# Nanobody design against endoribonuclease L-PSP

The target was endoribonuclease L-PSP from Agaricomycetes.

Target sequence: MASVQKINSDENPKHTHILSHATKVPGLIFLSGQTPVGQDGKVVAGGIKEHTAQCITNLGNVLKAAGSSWENVVKVNVYLKNMDDFGSMNEVYEKLLPAPKPARTCIQAAKLPNDVDVEIEAIAAY

Starting nanobody, numbered sequentially along the chain: EVQLVESGGGTVQPGGSLRLSCEVSGTSFRLIGMGWDRQAPGKQRELVATITENDTLRYADSVKGRFAISRDKDKNTVYLEMNNLKPEDTAVYYCDVIVILRSPGKLVDSWGQGTQVTVSS

Structure prediction before any mutation:
């Protein structure tokens, strides 16, 4: 029987009726996308820079709960409401993630949950 | 804008210890990253240690096991405990922070003036 763990961080809002914050298999952790919500489930104040920082914090909380860290992340997907935010998002992303950076894809999505301006997901080793 | 007040530098003998501190103050802000860089004469500035708002720690390989970064969330203060100091640790140490100012939601990098650490044989 394959080893699969379902992981949720108490530091993030849970939606366990539809997803776990992460699933962990031998060698890899798959993290659900995080929108820029605080612990109360509401989008935090500010613009794309504060929202990017919050997504990164939310993923960090899940990485910790899963026994990993940002330095073990192997792939990131960034979804933007508007690609005009690419530069501002990158400014925060560059400063907050450890070097060397993981592989990344960034695309503009037609619509994100709750019409947010950014969502970020990750895959990590451990 | 935010202001950084660094303290704790000085001169010690090899094997000695120092504790640096950096207090961050200012108008309504969210402190998302903080840490220490250093610059020795004639060398490029290098990262020493960082701590994030979710307590993720990172250290340069050259200081692992000897230095410890920590913070006091209530005082917006970051500390660097430096043990078993070596002559090659001699440098100006800079506190650095990444904050988001809540009005207008602007991300700001800020660095302190630096504090000298000298390890002399």
């Amino acid at each position: 029987m394959a080893s699969v763990q379902k992981i949720n961080s108490d530091e993030n809002p849970k939606h366990t009726h539809i997803l776990s914050h992460a699933t962990k298999v031998p060698g890899l952790i798959f993290l659900s996308g995080q929108t820029p919500v605080g612990q109360d489930g509401k989008v935090v104040a500010g613009g794309i820079k504060e929202h990017t920082a919050q997504c990164i914090t939310n993923l960090g909380n899940v990485l910790k709960a899963a026994g990993s860290s940002w330095e073990n992340v192997v792939k990131v997907n960034v979804y933007l409401k508007n690609m005009d935010d690419f530069g501002s998002m990158n400014e925060v992303y560059e400063k907050l993630l450890p070097a060397p950076k993981p592989a990344r894809t960034c695309i503009q999505a037609a619509k994100l949950p709750n019409d947010v301006d950014v969502e970020i997901e990750a895959i990590a080793a451990y | 804008e935010v202001q950084l007040v660094e303290s704790g530098g000085g001169t010690v003998q090899p094997g000695g210890s120092l504790r640096l501190s950096c207090e961050v103050s200012g108008t309504s802000f969210r402190l998302i990253g903080m840490g220490w860089d250093r610059q020795a004469p004639g060398k490029q500035r290098e990262l020493v240690a960082t701590i994030t708002e979710n307590d993720t720690l990172r250290y340069a390989d050259s200081v692992k096991g000897r230095f410890a970064i920590s913070r006091d969330k209530d005082k917006n203060t970051v500390y660097l405990e430096m043990n078993n100091l070596k002559p090659e640790d001699t440098a100006v140490y800079y506190c650095d922070v990444i904050v988001i100012l809540r009005s207008p939601g602007k991300l700001v990098d800020s660095w302190g003036q630096g504090t000298q650490v000298t390890v002399s044989s």

All structures and binding effects described here were predicted by computer, and none was measured in a laboratory.

## N54D, R58K, I98T and L107V

The first candidate changed two CDR2 residues: N54, which hydrogen-bonded to the target's T57 and K64 and lay against G60, and R58, which rested on target P98. In CDR3, it replaced I98, which touched target K95 and L96, and L107, which touched target V92.

It ranked far worse than the starting design, which remained the baseline. No reliable complex was predicted. Shrinking both CDR3 side chains may have removed hydrophobic contact, but the four changes could not be judged separately.

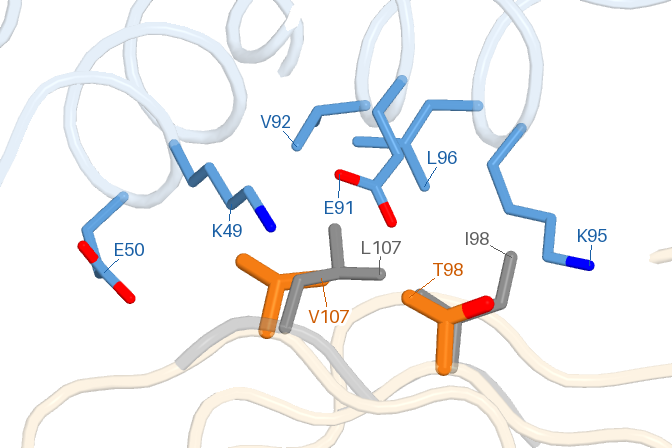
Binder changes L107V and I98T near target E50, V92, K95 and L96, with old side chains in gray, new ones in orange and target residues in blue. Only one of the repeated predictions is pictured each time, with dashes for its possible hydrogen bonds; the discussion ignores those that don't recur across predictions.

## N54K and I100R

Two positive charges were introduced, replacing N54 beside target T57 and G60, and CDR3's I100, which leaned on target E50.

This candidate scored far below the baseline, and its placement on the target was uncertain. A lysine near target K64 could have been repelled, though the arginine may also have contributed.

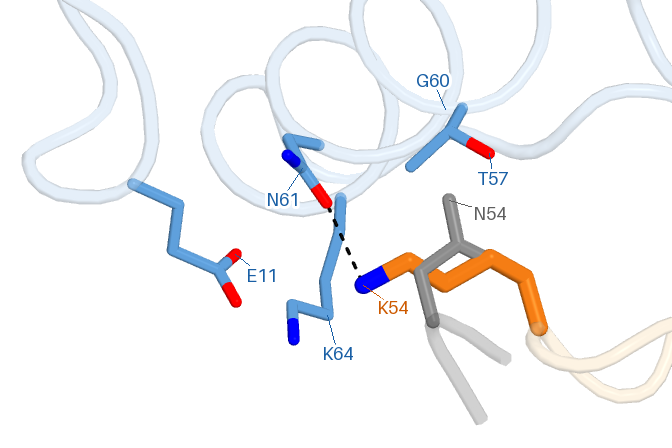
Binder change N54K near target T57, G60, N61 and K64.

## R30K and N54D

R30 in CDR1, which hydrogen-bonded to target Q54, became lysine, while N54, with its bond to the backbone of target T57, became aspartate.

The pair was predicted to weaken binding greatly and gave no dependable binding mode. Aspartate lacks asparagine's side-chain hydrogen-bond donor, a possible cost here, but N54D was never tested alone.

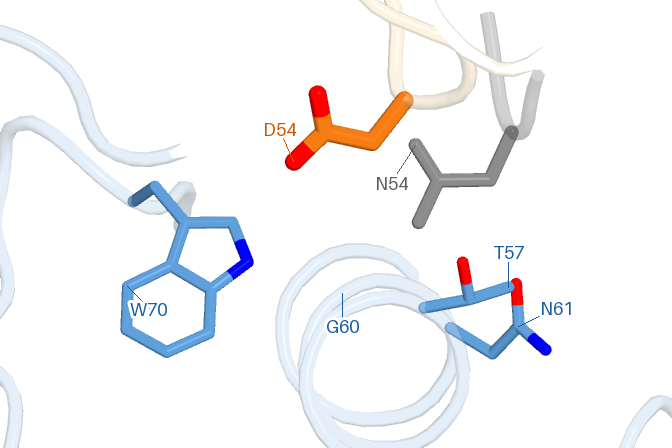
Binder change N54D near target T57, G60, N61 and W70.

## E53R and L107Y

E53 in CDR2 lay against target T57 and hydrogen-bonded to it. This candidate reversed its charge and put tyrosine in place of L107, next to target V92.

It underperformed badly in silico. With no trustworthy pose to inspect, the charge reversal and the bulky ring were both plausible causes.

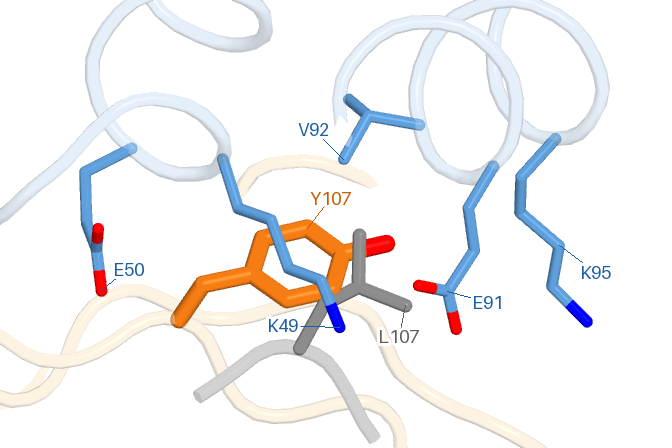
Binder change L107Y near target K49, E50, V92 and K95.

## N54F

A single change put phenylalanine at binder position 54, where asparagine had touched target G60 and hydrogen-bonded to target T57 and K64.

The candidate ranked better and became the baseline. The hydrogen bonds at this position were gone, and the ring lay across target T57, G60 and N61. Glycine has no side chain, so G60 probably left a shallow patch on the helix that a flat, nonpolar ring could cover. Elsewhere, binder R30 gained a hydrogen bond to target T57, binder T56 met target E71, and binder R58 shifted from target P98 to A99.

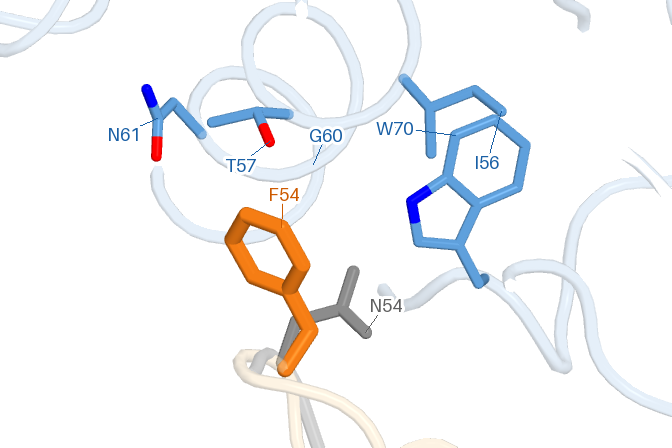
Binder change N54F near target T57, G60, N61 and W70, with the old binder superimposed on the new pose.

## T56H and G105T

T56 in CDR2 sat against target E71 and P98, and G105 in CDR3 only grazed target A45, G46 and E50. They became histidine and threonine, respectively.

These changes were expected to hurt considerably, and the complex could not be modelled with confidence. Both added bulk, perhaps more than one or both sites allowed.

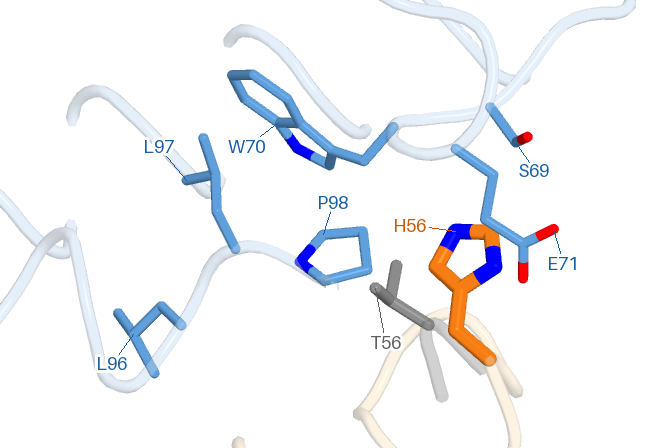
Binder change T56H near target W70, E71 and P98.

## F54H and K106I

Histidine replaced F54 over target T57, G60 and N61, and isoleucine replaced CDR3's K106, which just brushed target E50.

The candidate scored below the baseline. H54 covered the same residues and added hydrogen bonds to the backbone of target T57 and N61 and to the N61 side chain, while I106 stayed at the margin. The extra bonds did not yield a net gain. A polar ring may have suited the patch less well, or losing the lysine near acidic E50 may have mattered.

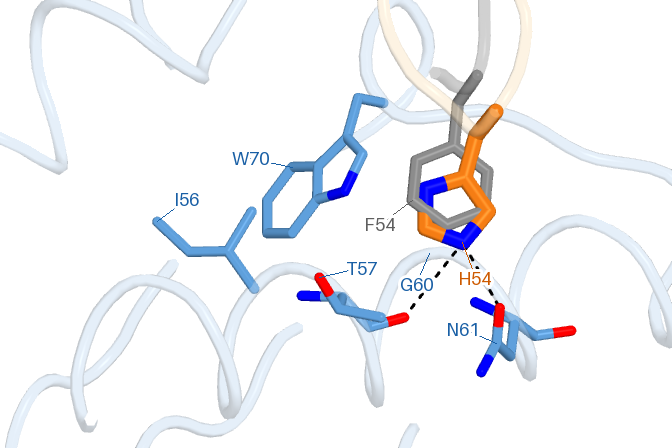
Binder change F54H near target T57, G60 and N61.

## I98L and L107V

Two conservative CDR3 changes affected I98, in contact with target K95, and L107, which lay against target E50 and V92 and made a backbone hydrogen bond to E50.

The candidate ranked far worse, with no convincing docked structure. Both residues stayed hydrophobic, which suggested that side-chain shape or reach mattered in at least one of these places.

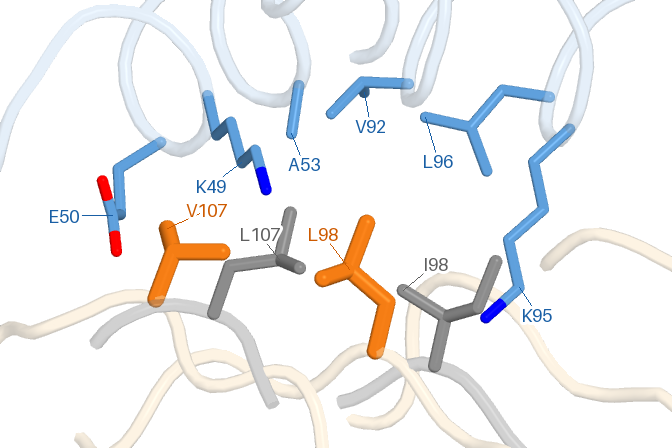
Binder changes L107V and I98L near target E50, V92, K95 and L96.

## I32M, I98Y, I100L and G105I

I32 in CDR1 touched target L96, and I98 touched target K95. Both changed, along with I100 and G105, which made only glancing contact near target A53 and A45, respectively.

Binding was predicted to weaken sharply, and the binder's position became unreliable. The larger residues at 98 and 105 might have crowded the interface, but no single cause could be identified.

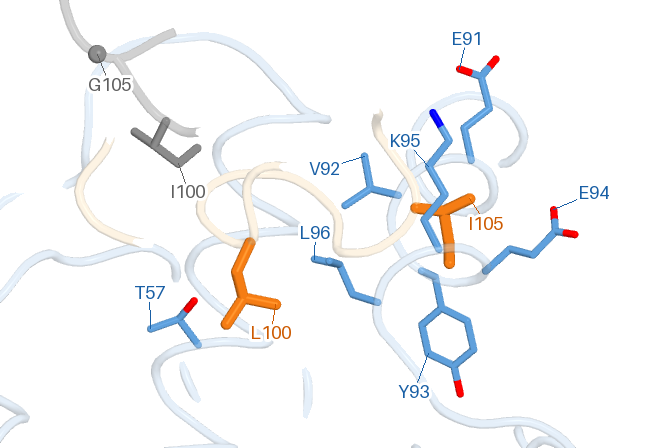
Binder changes G105I and I100L, with target T57, V92, K95 and L96 drawn and the variant superimposed on the earlier design's pose.

## T56R

Arginine alone replaced the binder's T56, which sat between target E71 and P98.

It scored far below the baseline and produced no credible complex. Although target E71 offered an opposite charge, the site probably lacked room for a long side chain, consistent with the earlier candidate carrying histidine there.

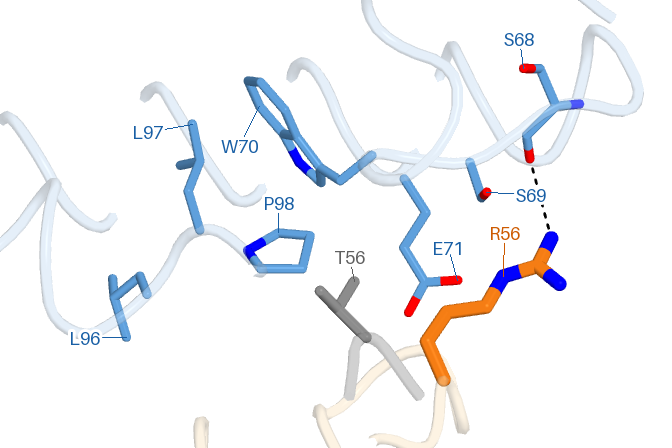
Binder change T56R near target W70, E71 and P98.

## F54W

This change enlarged the binder ring that covered target T57, G60 and N61.

Tryptophan was expected to hurt a great deal, and no pose was predicted with confidence. Being aromatic was evidently not enough: the double ring was probably too large for the patch that phenylalanine occupied.

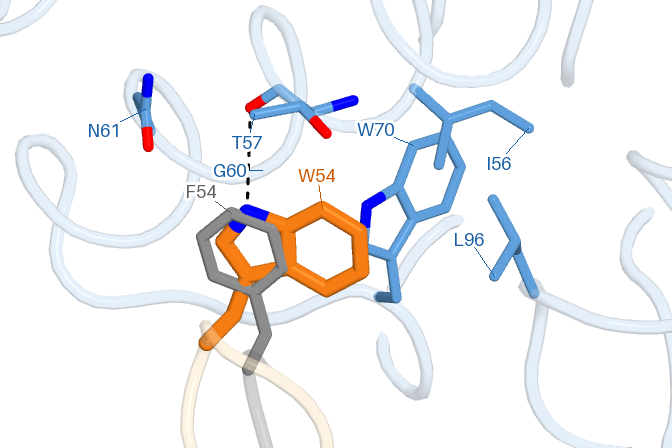
Binder change F54W near target T57, G60, N61 and W70.

## I32L and L107M

Leucine replaced I32 against target L96, and methionine replaced L107 against target E50 and V92.

The candidate outperformed the baseline in silico, and both changes were carried forward. L32 still touched L96. M107 kept the contacts with E50 and V92, including the backbone hydrogen bond, and also reached target K49. Its flexible, unbranched chain may have fitted along the helix better, although I32L could have supplied some or all of the gain.

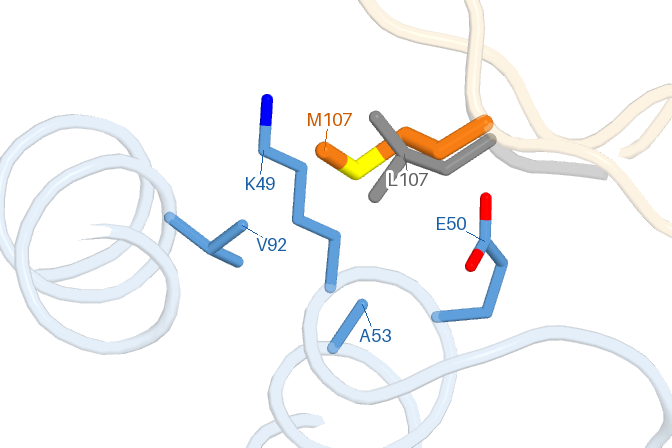
Binder change L107M near target K49, E50, A53 and V92.

## G33R and R102P

Neither G33 in CDR1 nor R102 in CDR3 had made a consistent contact with the target. They became arginine and proline, respectively.

Together they were predicted to strengthen binding, and this candidate became the baseline. R33 formed a hydrogen bond to the backbone of target K95, while P102 stayed out of contact. Arginine's reach plausibly gave CDR1 an extra anchor, and proline may have stiffened CDR3, but their effects were not separated.

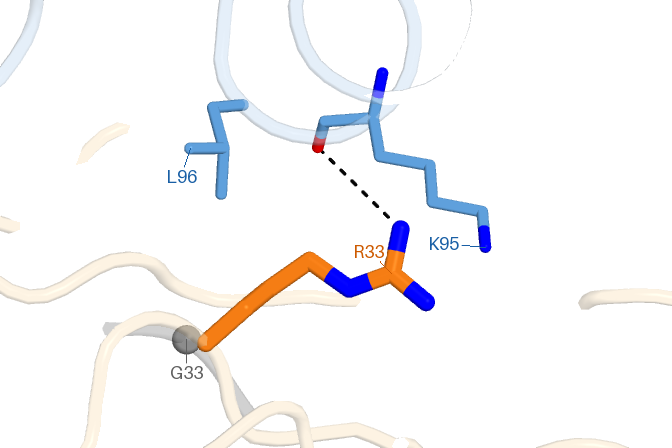
Binder change G33R near target K95 and L96.

## F54W, T56N, I100E and P104G

In this baseline, F54 touched target T57, G60, N61 and W70, and T56 hydrogen-bonded to target E71 and lay against E71 and P98. Both were replaced, as were CDR3's I100 and P104, which skimmed target E50 and A45, respectively.

The candidate ranked far worse, leaving no well-defined pose. F54W had already been costly alone and may have been enough to explain this. A glutamate near target E50 could have added repulsion.

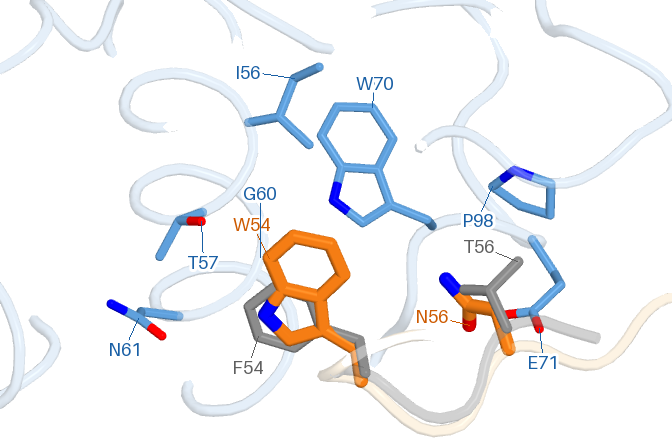
Binder changes F54W and T56N near target T57, G60, W70, E71 and P98.

## L31V, R58Q, P104I and G105A

R58 now formed a salt bridge and a hydrogen bond with target E94, but also sat near the like charge of target K101. It changed along with CDR1's L31, which had no stable target contact, and P104 and G105, both loosely near target A45.

This candidate scored above the baseline and replaced it. Q58 settled against target P98 and A99, and A105 against target A45. V31 and I104 made no lasting contact, and binder M107 lost touch with target K49. Relieving repulsion from K101 and adding a methyl group at A45 may have outweighed the lost salt bridge, though no change was isolated.

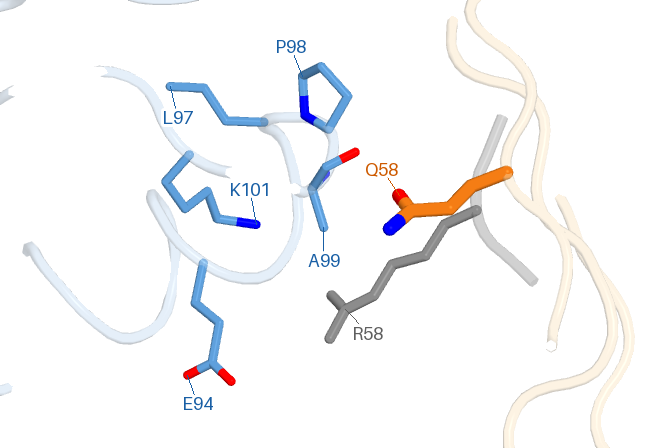
Binder change R58Q near target E94, P98, A99 and K101.

## F54Y and A105G

This candidate added a hydroxyl to F54, over target T57, G60 and N61, and removed the methyl group of A105, which touched target A45.

It underperformed by a wide margin in silico, so the baseline stood. Y54 hydrogen-bonded to the backbone of target L96 and touched I56, T57, G60 and W70, while G105 only grazed target G46 and E50. Binder D55 gained a salt bridge to target K64, and binder T56 met target W70. However, binder L32 lost target L96, T56 lost its bond to target E71, and Q58 lost target A99. The hydroxyl may have shifted the binder, with the missing methyl a possible further cost.

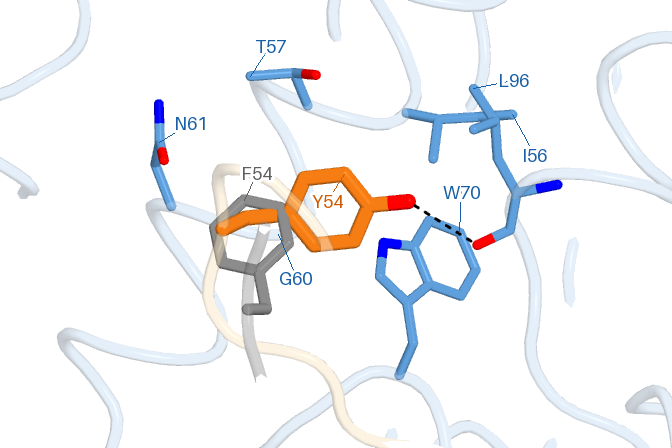
Binder change F54Y near target I56, T57, G60, W70 and L96.

## Final design and target preferences

The best design carried L31V, I32L, G33R, N54F, R58Q, R102P, P104I, G105A and L107M. It ranked far better than the start, with a confidently predicted interface.

Final sequence: EVQLVESGGGTVQPGGSLRLSCEVSGTSFRVLRMGWDRQAPGKQRELVATITEFDTLQYADSVKGRFAISRDKDKNTVYLEMNNLKPEDTAVYYCDVIVILPSIAKMVDSWGQGTQVTVSS

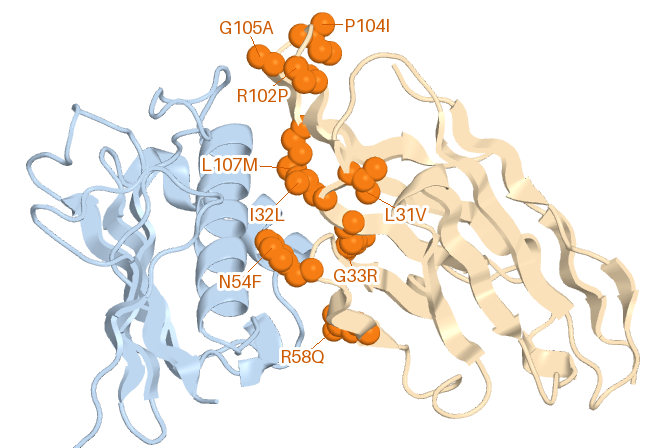
The final complex, with the target in pale blue, the binder in pale orange and side chains that differ from the start as orange spheres.

The predictions favored phenylalanine at binder position 54 over target T57, G60 and N61, and a small threonine at 56 beside target E71 and P98. Single changes supported both choices.

Evidence elsewhere came from combined changes. It favored aliphatic binder residues: L32 on target L96, I98 on K95, M107 on E50 and V92, and a small A105 on A45. Neutral Q58 suited the target's P98–A99 loop. Polar anchors completed the modelled interface, with binder R30 and E53 bonding to target T57, and binder R33 and D109 engaging the backbone and charge of target K95, respectively.

The clearest changes to avoid were tryptophan at 54 and arginine at 56. Candidates with charged residues, histidine or tyrosine at 54, any replacement of I98, or valine or tyrosine at 107 also ranked worse, though always alongside other changes. Overall, the predictions favored a close fit in size and shape over extra bulk or hydrogen bonds alone.